# Substitutions in a minibinder against VapC45

The target was the VapC45 PIN like domain-containing protein from Pseudomonadota.

Target sequence: MTPKPSGDLVFFIDRSLGRKQVAQALRGAGATVEVHDDHFPQTTPDVDWLAEVGRRGWVVLSKDERIRRNRIERAALDAARVRAFFLTQQDITGQEMAELFNSALLGMTRRAVSEPAPFIFTVSRSGKFSRVK

Starting binder sequence: NKEKEKMKKRIHELYEDIIKAVYKKFGDEEIKEKLLELLKEEQYIKFVIVVLEFINEKEKDEEEKEKILEYVEKKYEEAYALYIKVNQ

The predicted pose of the binder on its target:
Amino acid sequence: MTPKPSGDLVFFIDRSLGRKQVAQALRGAGATVEVHDDHFPQTTPDVDWLAEVGRRGWVVLSKDERIRRNRIERAALDAARVRAFFLTQQDITGQEMAELFNSALLGMTRRAVSEPAPFIFTVSRSGKFSRVK
Amino acid sequence: NKEKEKMKKRIHELYEDIIKAVYKKFGDEEIKEKLLELLKEEQYIKFVIVVLEFINEKEKDEEEKEKILEYVEKKYEEAYALYIKVNQ
Repeated sequence: MTPKPSGDLVFFIDRSLGRKQVAQALRGAGATVEVHDDHFPQTTPDVDWLAEVGRRGWVVLSKDERIRRNRIERAALDAARVRAFFLTQQDITGQEMAELFNSALLGMTRRAVSEPAPFIFTVSRSGKFSRVK
Repeated sequence: NKEKEKMKKRIHELYEDIIKAVYKKFGDEEIKEKLLELLKEEQYIKFVIVVLEFINEKEKDEEEKEKILEYVEKKYEEAYALYIKVNQ
């Protein structure tokens, strides 16, 4: 069975990106967005929501360095076959994050469509994508 | 206002350019009809996702795929810049 184009791509915003500004900006651009706190208690371990988000096929957006750098969380991301984009800039306002993700939306969409899961890309402040090995 | 209407018309034309290019390369009536419907409904992000999914599935030659993806991306970026101006 050959999949047909569906147009269904869901971005999931973890706790590190806040609840409102990034989600509002991406939705305003027409993207489908889910926010961590609407689906999971705030105390949910990263390994648990990564597993569920991976099962749902949602694309993770985050700036939480622990997820990609710590052995346990990285293994959970890989095992759940998650596709993820991480901001590298930590000193960034919610409005700046919203603007950055909006400008990166096409690039993230292209990679989510064409790159095999799992993957991690970082997104720099200038909007450049780098694959994390 | 006349300037906003000109920009909206240009946005529509840019997406039409994408449809024409995809049809010229692949000749697929089903995807053409789907893209036209999405454009009529002004569902621009879904339009782009559908185009990218289609190209990724239908074009296996990486050089040819990159060429048409670059064309699509250029058109989308111009259309998005106008879309932002229209909605300010």

All structures and outcomes were computed rather than measured, and reflect how a model judged each variant's interface.

## The target's N-terminal loop

The first step, E53→S in binder helix 3, was predicted to be harmful. The glutamate had rested against target P5 and V113 and hydrogen-bonded to the backbone of S6 and G7. The serine variant could not be placed reliably, perhaps because its shorter side chain failed to reach that loop. The starting design remained the running best.

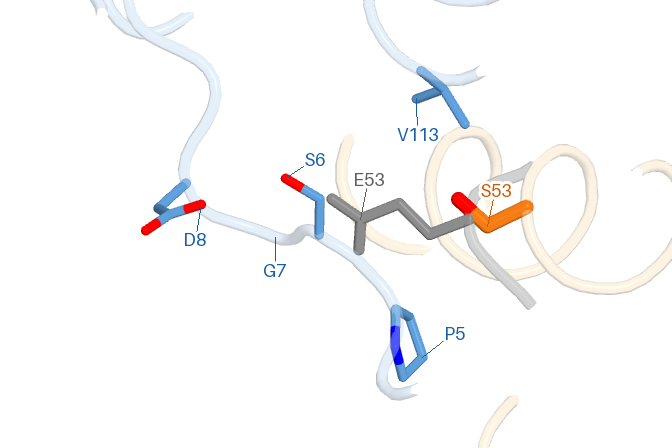
E53→S near target P5, S6, G7 and V113, with the old side chain gray, the new one orange and target residues blue. Dashes in these pictures mark polar contacts in a single prediction; the text counts only contacts that most of the models share.

With E57→R, a turn further along, the design was less likely to bind, by the model. E57 had contacted target T2, and the variant's position was uncertain. Either the reversed charge or the added bulk may have been responsible, and E57 was retained.

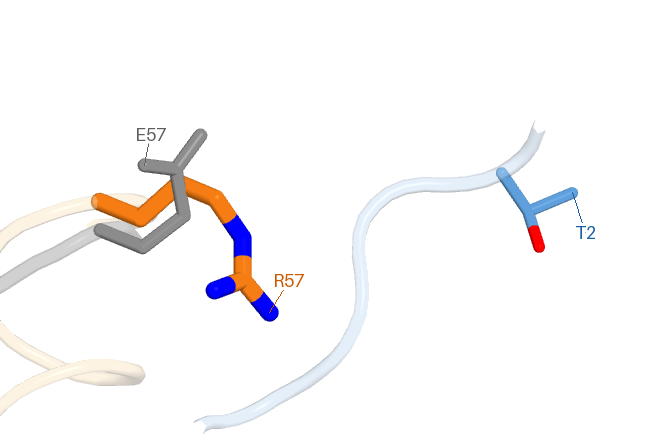
E57→R beside target T2.

## The helical face around target L106

E73→L, in binder helix 4, made the modelled interaction much weaker and was dropped. The glutamate had lain against target L106 and formed a salt bridge with R110. Leucine offers an arginine neither a countercharge nor a hydrogen bond, which may explain why no dependable complex emerged.

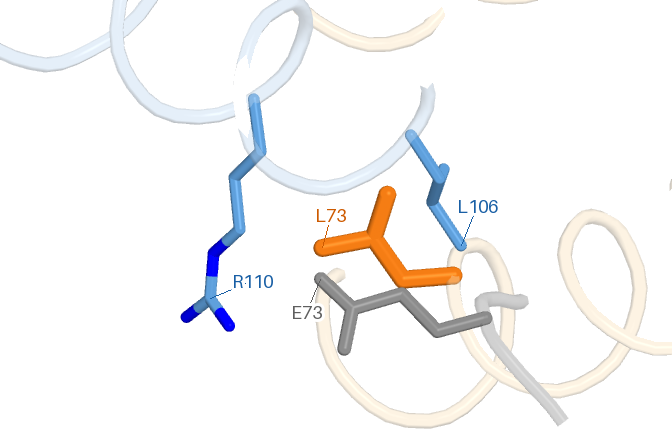
E73→L with target L106 and R110.

The next substitution, E77→D, was predicted to be harmless but brought no clear gain. Both acids only grazed target L106 from helix 4, so shortening the side chain presumably cost little. A salt bridge appeared elsewhere, between binder K46 and target D8, but the running best stayed the same.

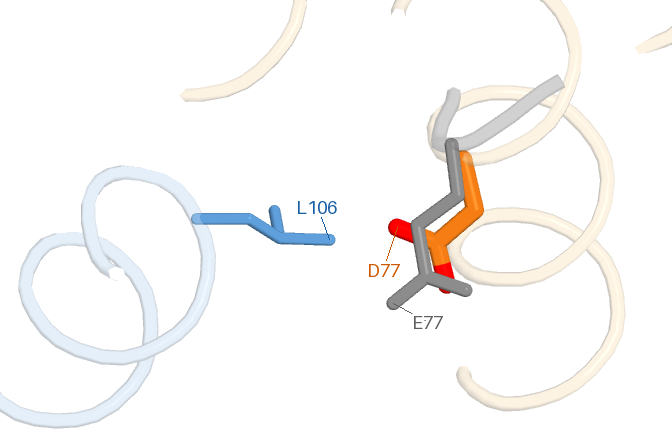
E77→D near target L106.

V48→R, in helix 3, left the design far less likely to bind, by the model, and was rejected. Valine had made only slight contact with target L106, and the variant had no trustworthy placement. A long, charged side chain probably fitted poorly so near that hydrophobic residue.

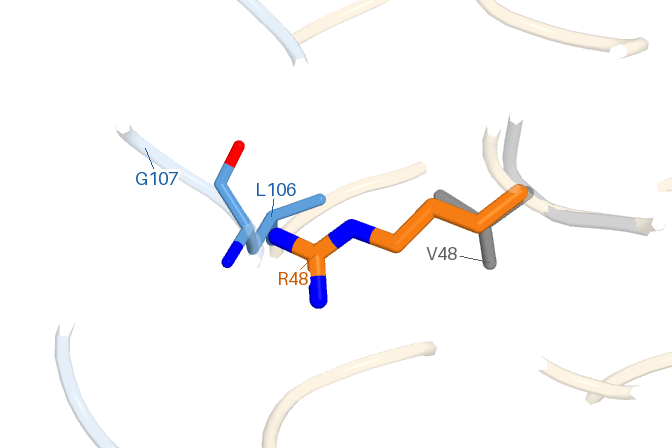
V48→R near target L106 and G107, with the variant laid onto the earlier design's pose.

After Y80→W in helix 4, the modelled interaction grew stronger. Tyrosine had touched target A29 and hydrogen-bonded to N102, whereas tryptophan bonded to the backbone of S103 and lay against L105 and L106. Its larger ring plausibly covered the leucines while still supplying a hydrogen-bond donor.

Other contacts shifted too: binder I45 and V48 gained target L106, and I49 replaced L52 against T109. Binder I45 lost target G30, and K34 lost its hydrogen bond to the P5 backbone. This variant became the running best.

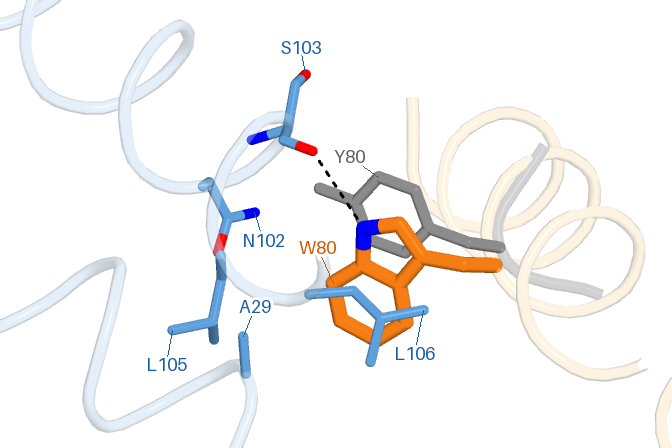
Y80→W among target A29, N102, S103, L105 and L106, with the old binder laid onto the new pose.

W80→A was then predicted to be very harmful. A methyl group cannot replace the ring's contact with target L105 and L106 or its hydrogen bond to S103, a likely reason that the model found no convincing arrangement. W80 stayed.

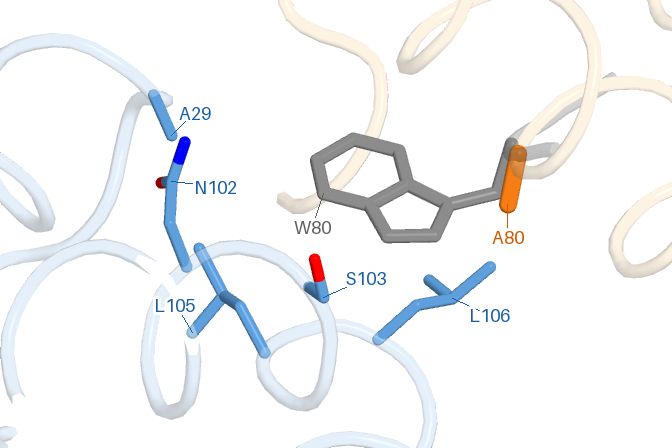
W80→A near target S103, L105 and L106, with the variant laid onto the earlier design's pose.

## Contacts around target G7, S103 and R110

E53→R weakened the modelled interaction and was not kept. In the running best, glutamate hydrogen-bonded to the backbone of target G7, while arginine bonded to S6, including its backbone. Together with the serine result, this suggested that the loop suited glutamate's particular reach and hydrogen-bond acceptors, and that polarity alone was insufficient.

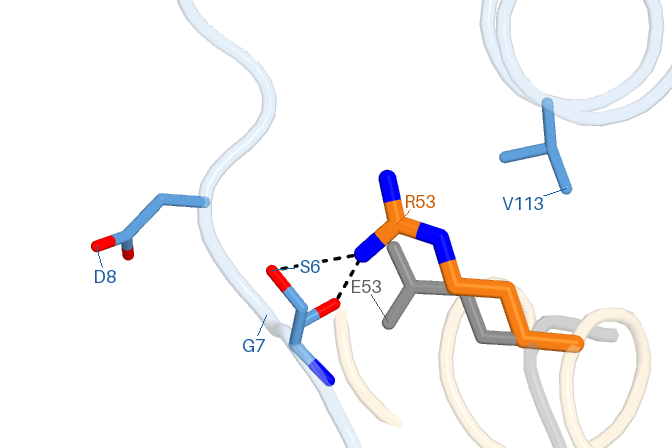
E53→R beside target S6, G7, D8 and V113.

The model also judged binding less likely with V50→A in helix 3. Valine had brushed target G7, and alanine made no consistent contact, although binder I49 gained one with target S6. These small changes did not readily explain the result. V50 was retained.

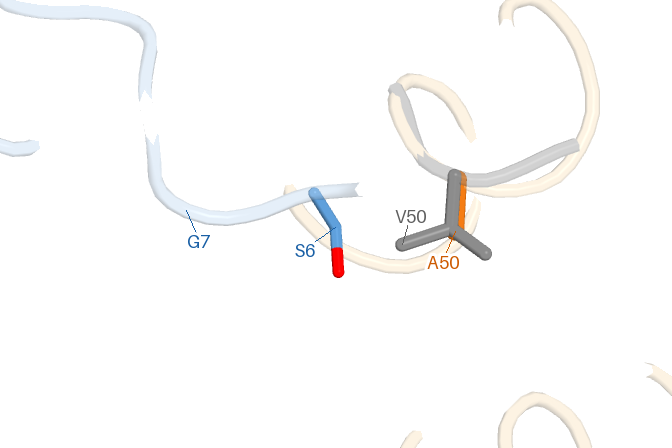
V50→A near target S6 and G7.

I84→L, near the end of helix 4, was predicted to be helpful and joined W80 in the running best. Both residues sat against target S103, so the contacts gave no clear reason. Leucine's different branching may have improved the local fit or steadied the helix.

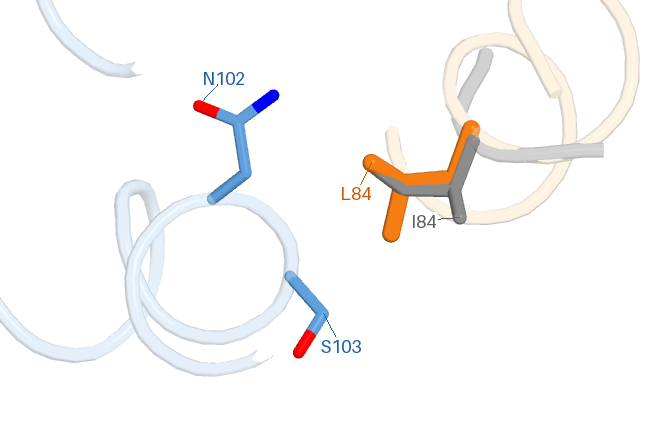
I84→L beside target N102 and S103.

With W80→K, the modelled interaction became far weaker. Lysine hydrogen-bonded to the backbone of target N102 but lacked tryptophan's contacts with S103, L105 and L106. Binder V48 also lost target L106, and I49 lost T109 and V113. New contacts from binder K46, L52 and E53 did not compensate. As with alanine, the result pointed to a need for a broad hydrophobic surface here, and W80 was kept.

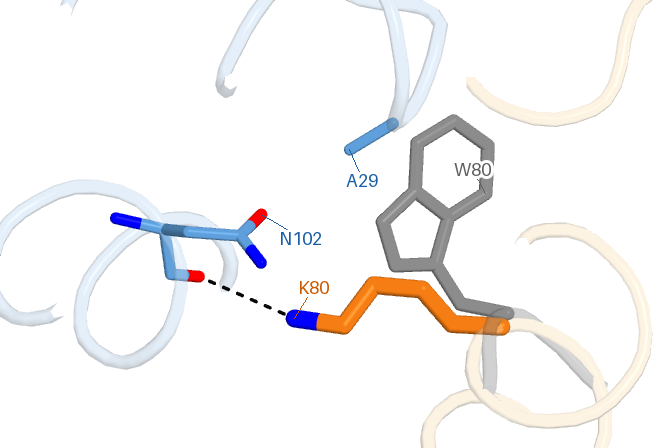
W80→K near target A29 and N102, with the old binder laid onto the new pose.

K46→L, in helix 3, made the design much less likely to bind, by the model, and was discarded. Lysine had rested against target G7, which leucine only skimmed. Binder I49 lost G7, and E53 lost both its P5 contact and its hydrogen bond to G7. Both picked up target S6, while W80 reached A29. The lysine may therefore have helped keep the loop aligned with helix 3.

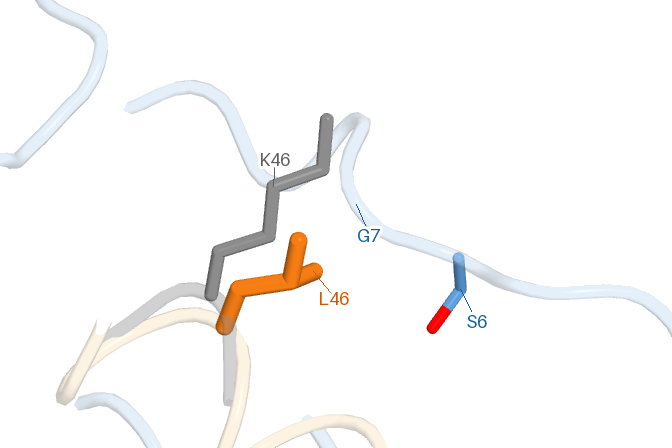
K46→L beside target S6 and G7.

E73→N strengthened the modelled interaction and was carried forward. In the running best, E73 had touched target R110 without the salt bridge seen at the start. Asparagine preserved that contact, and binder E77 gained a salt bridge to R110. A neutral polar residue may have let E77 pair with the arginine while still offering hydrogen bonds, which the leucine tried on the starting design could not.

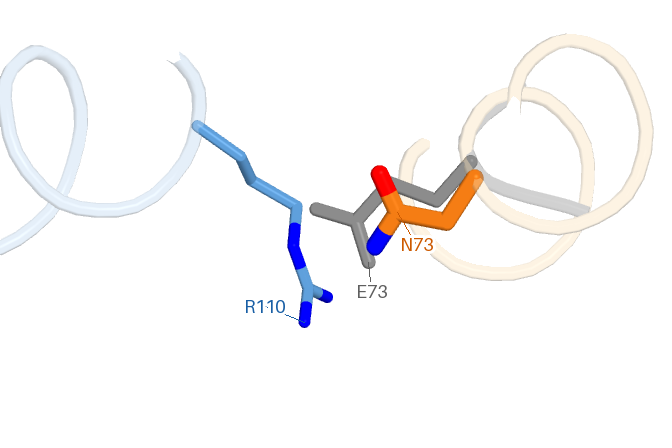
E73→N beside target R110.

## Helix 3 and the supporting helices

I45→R was predicted to be highly harmful, and the running best kept I45. Isoleucine had nestled against target L105, while the arginine variant could not be positioned with confidence. As at position 48, a long, charged residue seemed ill suited to this hydrophobic patch.

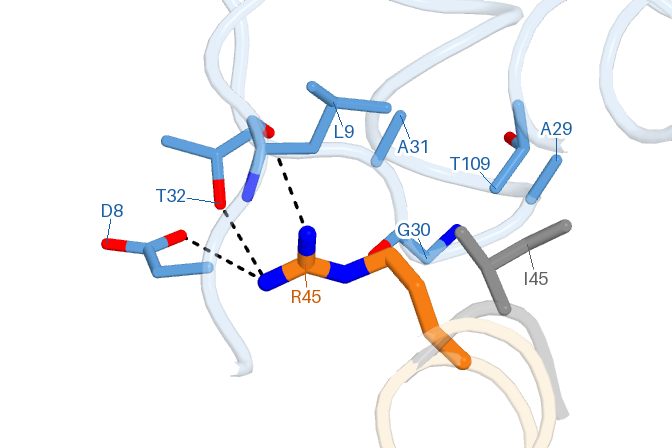
I45→R near target D8, L9, A29, G30 and T109.

N56→K left the modelled interaction essentially unchanged and was not adopted. Asparagine had only light contact with target V113 and S114. Lysine added a hydrogen bond to the V113 backbone, possibly too exposed to solvent to matter.

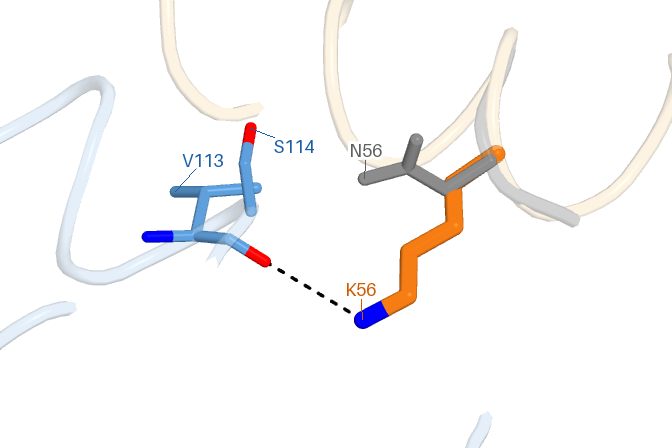
N56→K beside target V113 and S114.

At the same position, N56→L was predicted to be harmless, with no real benefit. Leucine made fuller contact with target V113 and S114, so neither added packing nor an added hydrogen bond appeared to count for much here. N56 remained.

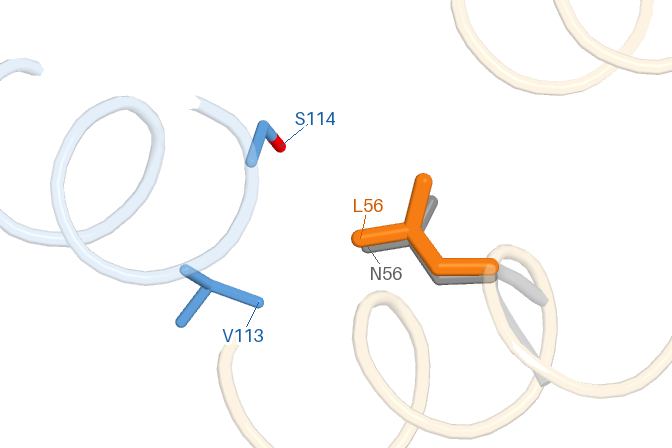
N56→L beside target V113 and S114.

After E41→K in helix 2, the design was about as likely to bind as before, by the model. Neither residue consistently reached the target, which probably explains why the charge reversal was tolerated. The substitution was not carried forward.

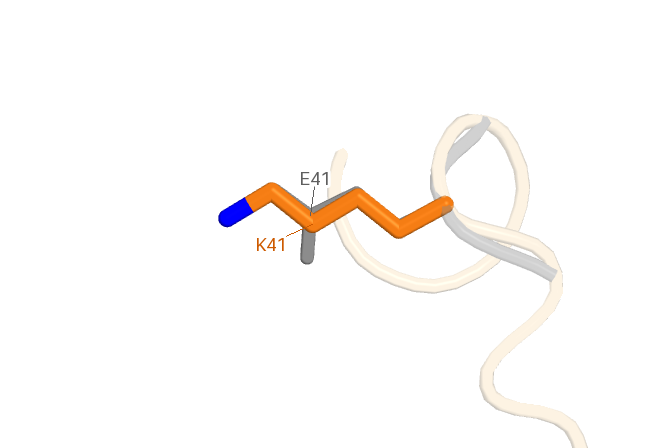
E41→K, with no target residue close enough to be drawn.

I18→V, in helix 1, was predicted to be helpful and entered the running best. Neither side chain made a lasting contact with the target, so the interface did not explain the gain. The smaller residue may have adjusted packing within the binder.

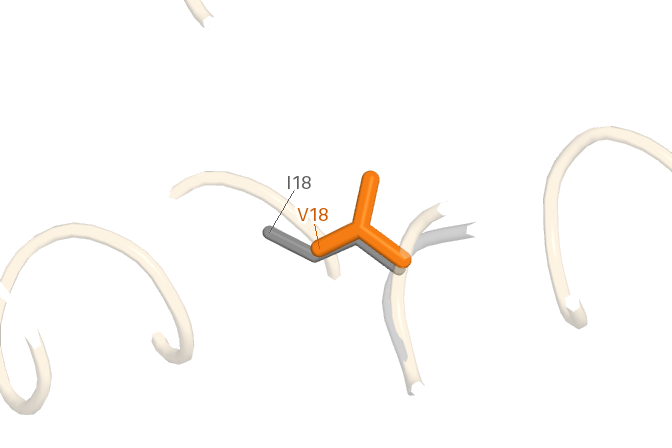
I18→V, with no target residue near enough to be shown.

## The interface as a whole

The best design combined I18→V, E73→N, Y80→W and I84→L. By the model, it was far more likely to bind than the start, and its interface was predicted with confidence.

Final binder sequence: NKEKEKMKKRIHELYEDVIKAVYKKFGDEEIKEKLLELLKEEQYIKFVIVVLEFINEKEKDEEEKEKILEYVNKKYEEAWALYLKVNQ

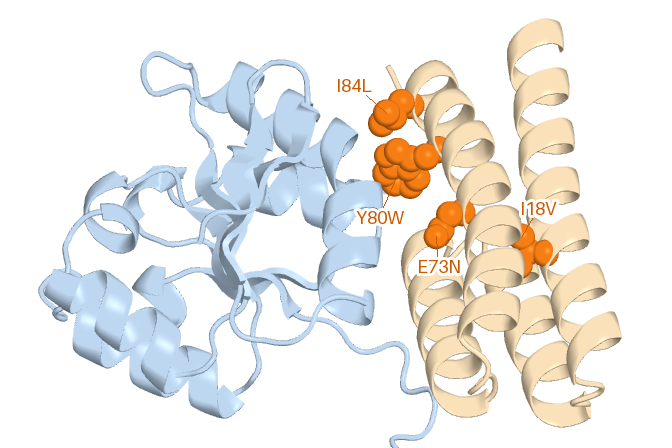
The final complex, with the target pale blue, the binder pale orange and side chains that differ from the start as orange spheres.

The predictions favored a hydrophobic center against the target's helical face. Tryptophan was the best residue tried at binder position 80, covering target L105 and L106 and hydrogen-bonding to the S103 backbone. Binder I45, V48 and Y76 shared those leucines, I49 and L52 extended the surface to target V113, and leucine was preferred to isoleucine at 84.

Around that center, the model favored specific polar residues. Target R110 was best served by a hydrogen bond from binder N73 and a salt bridge from E77. Along the target's N-terminal loop, binder K46, E53 and E57 each fared better than their replacements, as did the nonpolar V50. Binder positions 41 and 56 tolerated the substitutions tried, and valine was preferred at 18, away from the interface.

The predictions argued most strongly against arginine at binder positions 45 or 48, alanine or lysine at 80, and leucine at 46 or 73.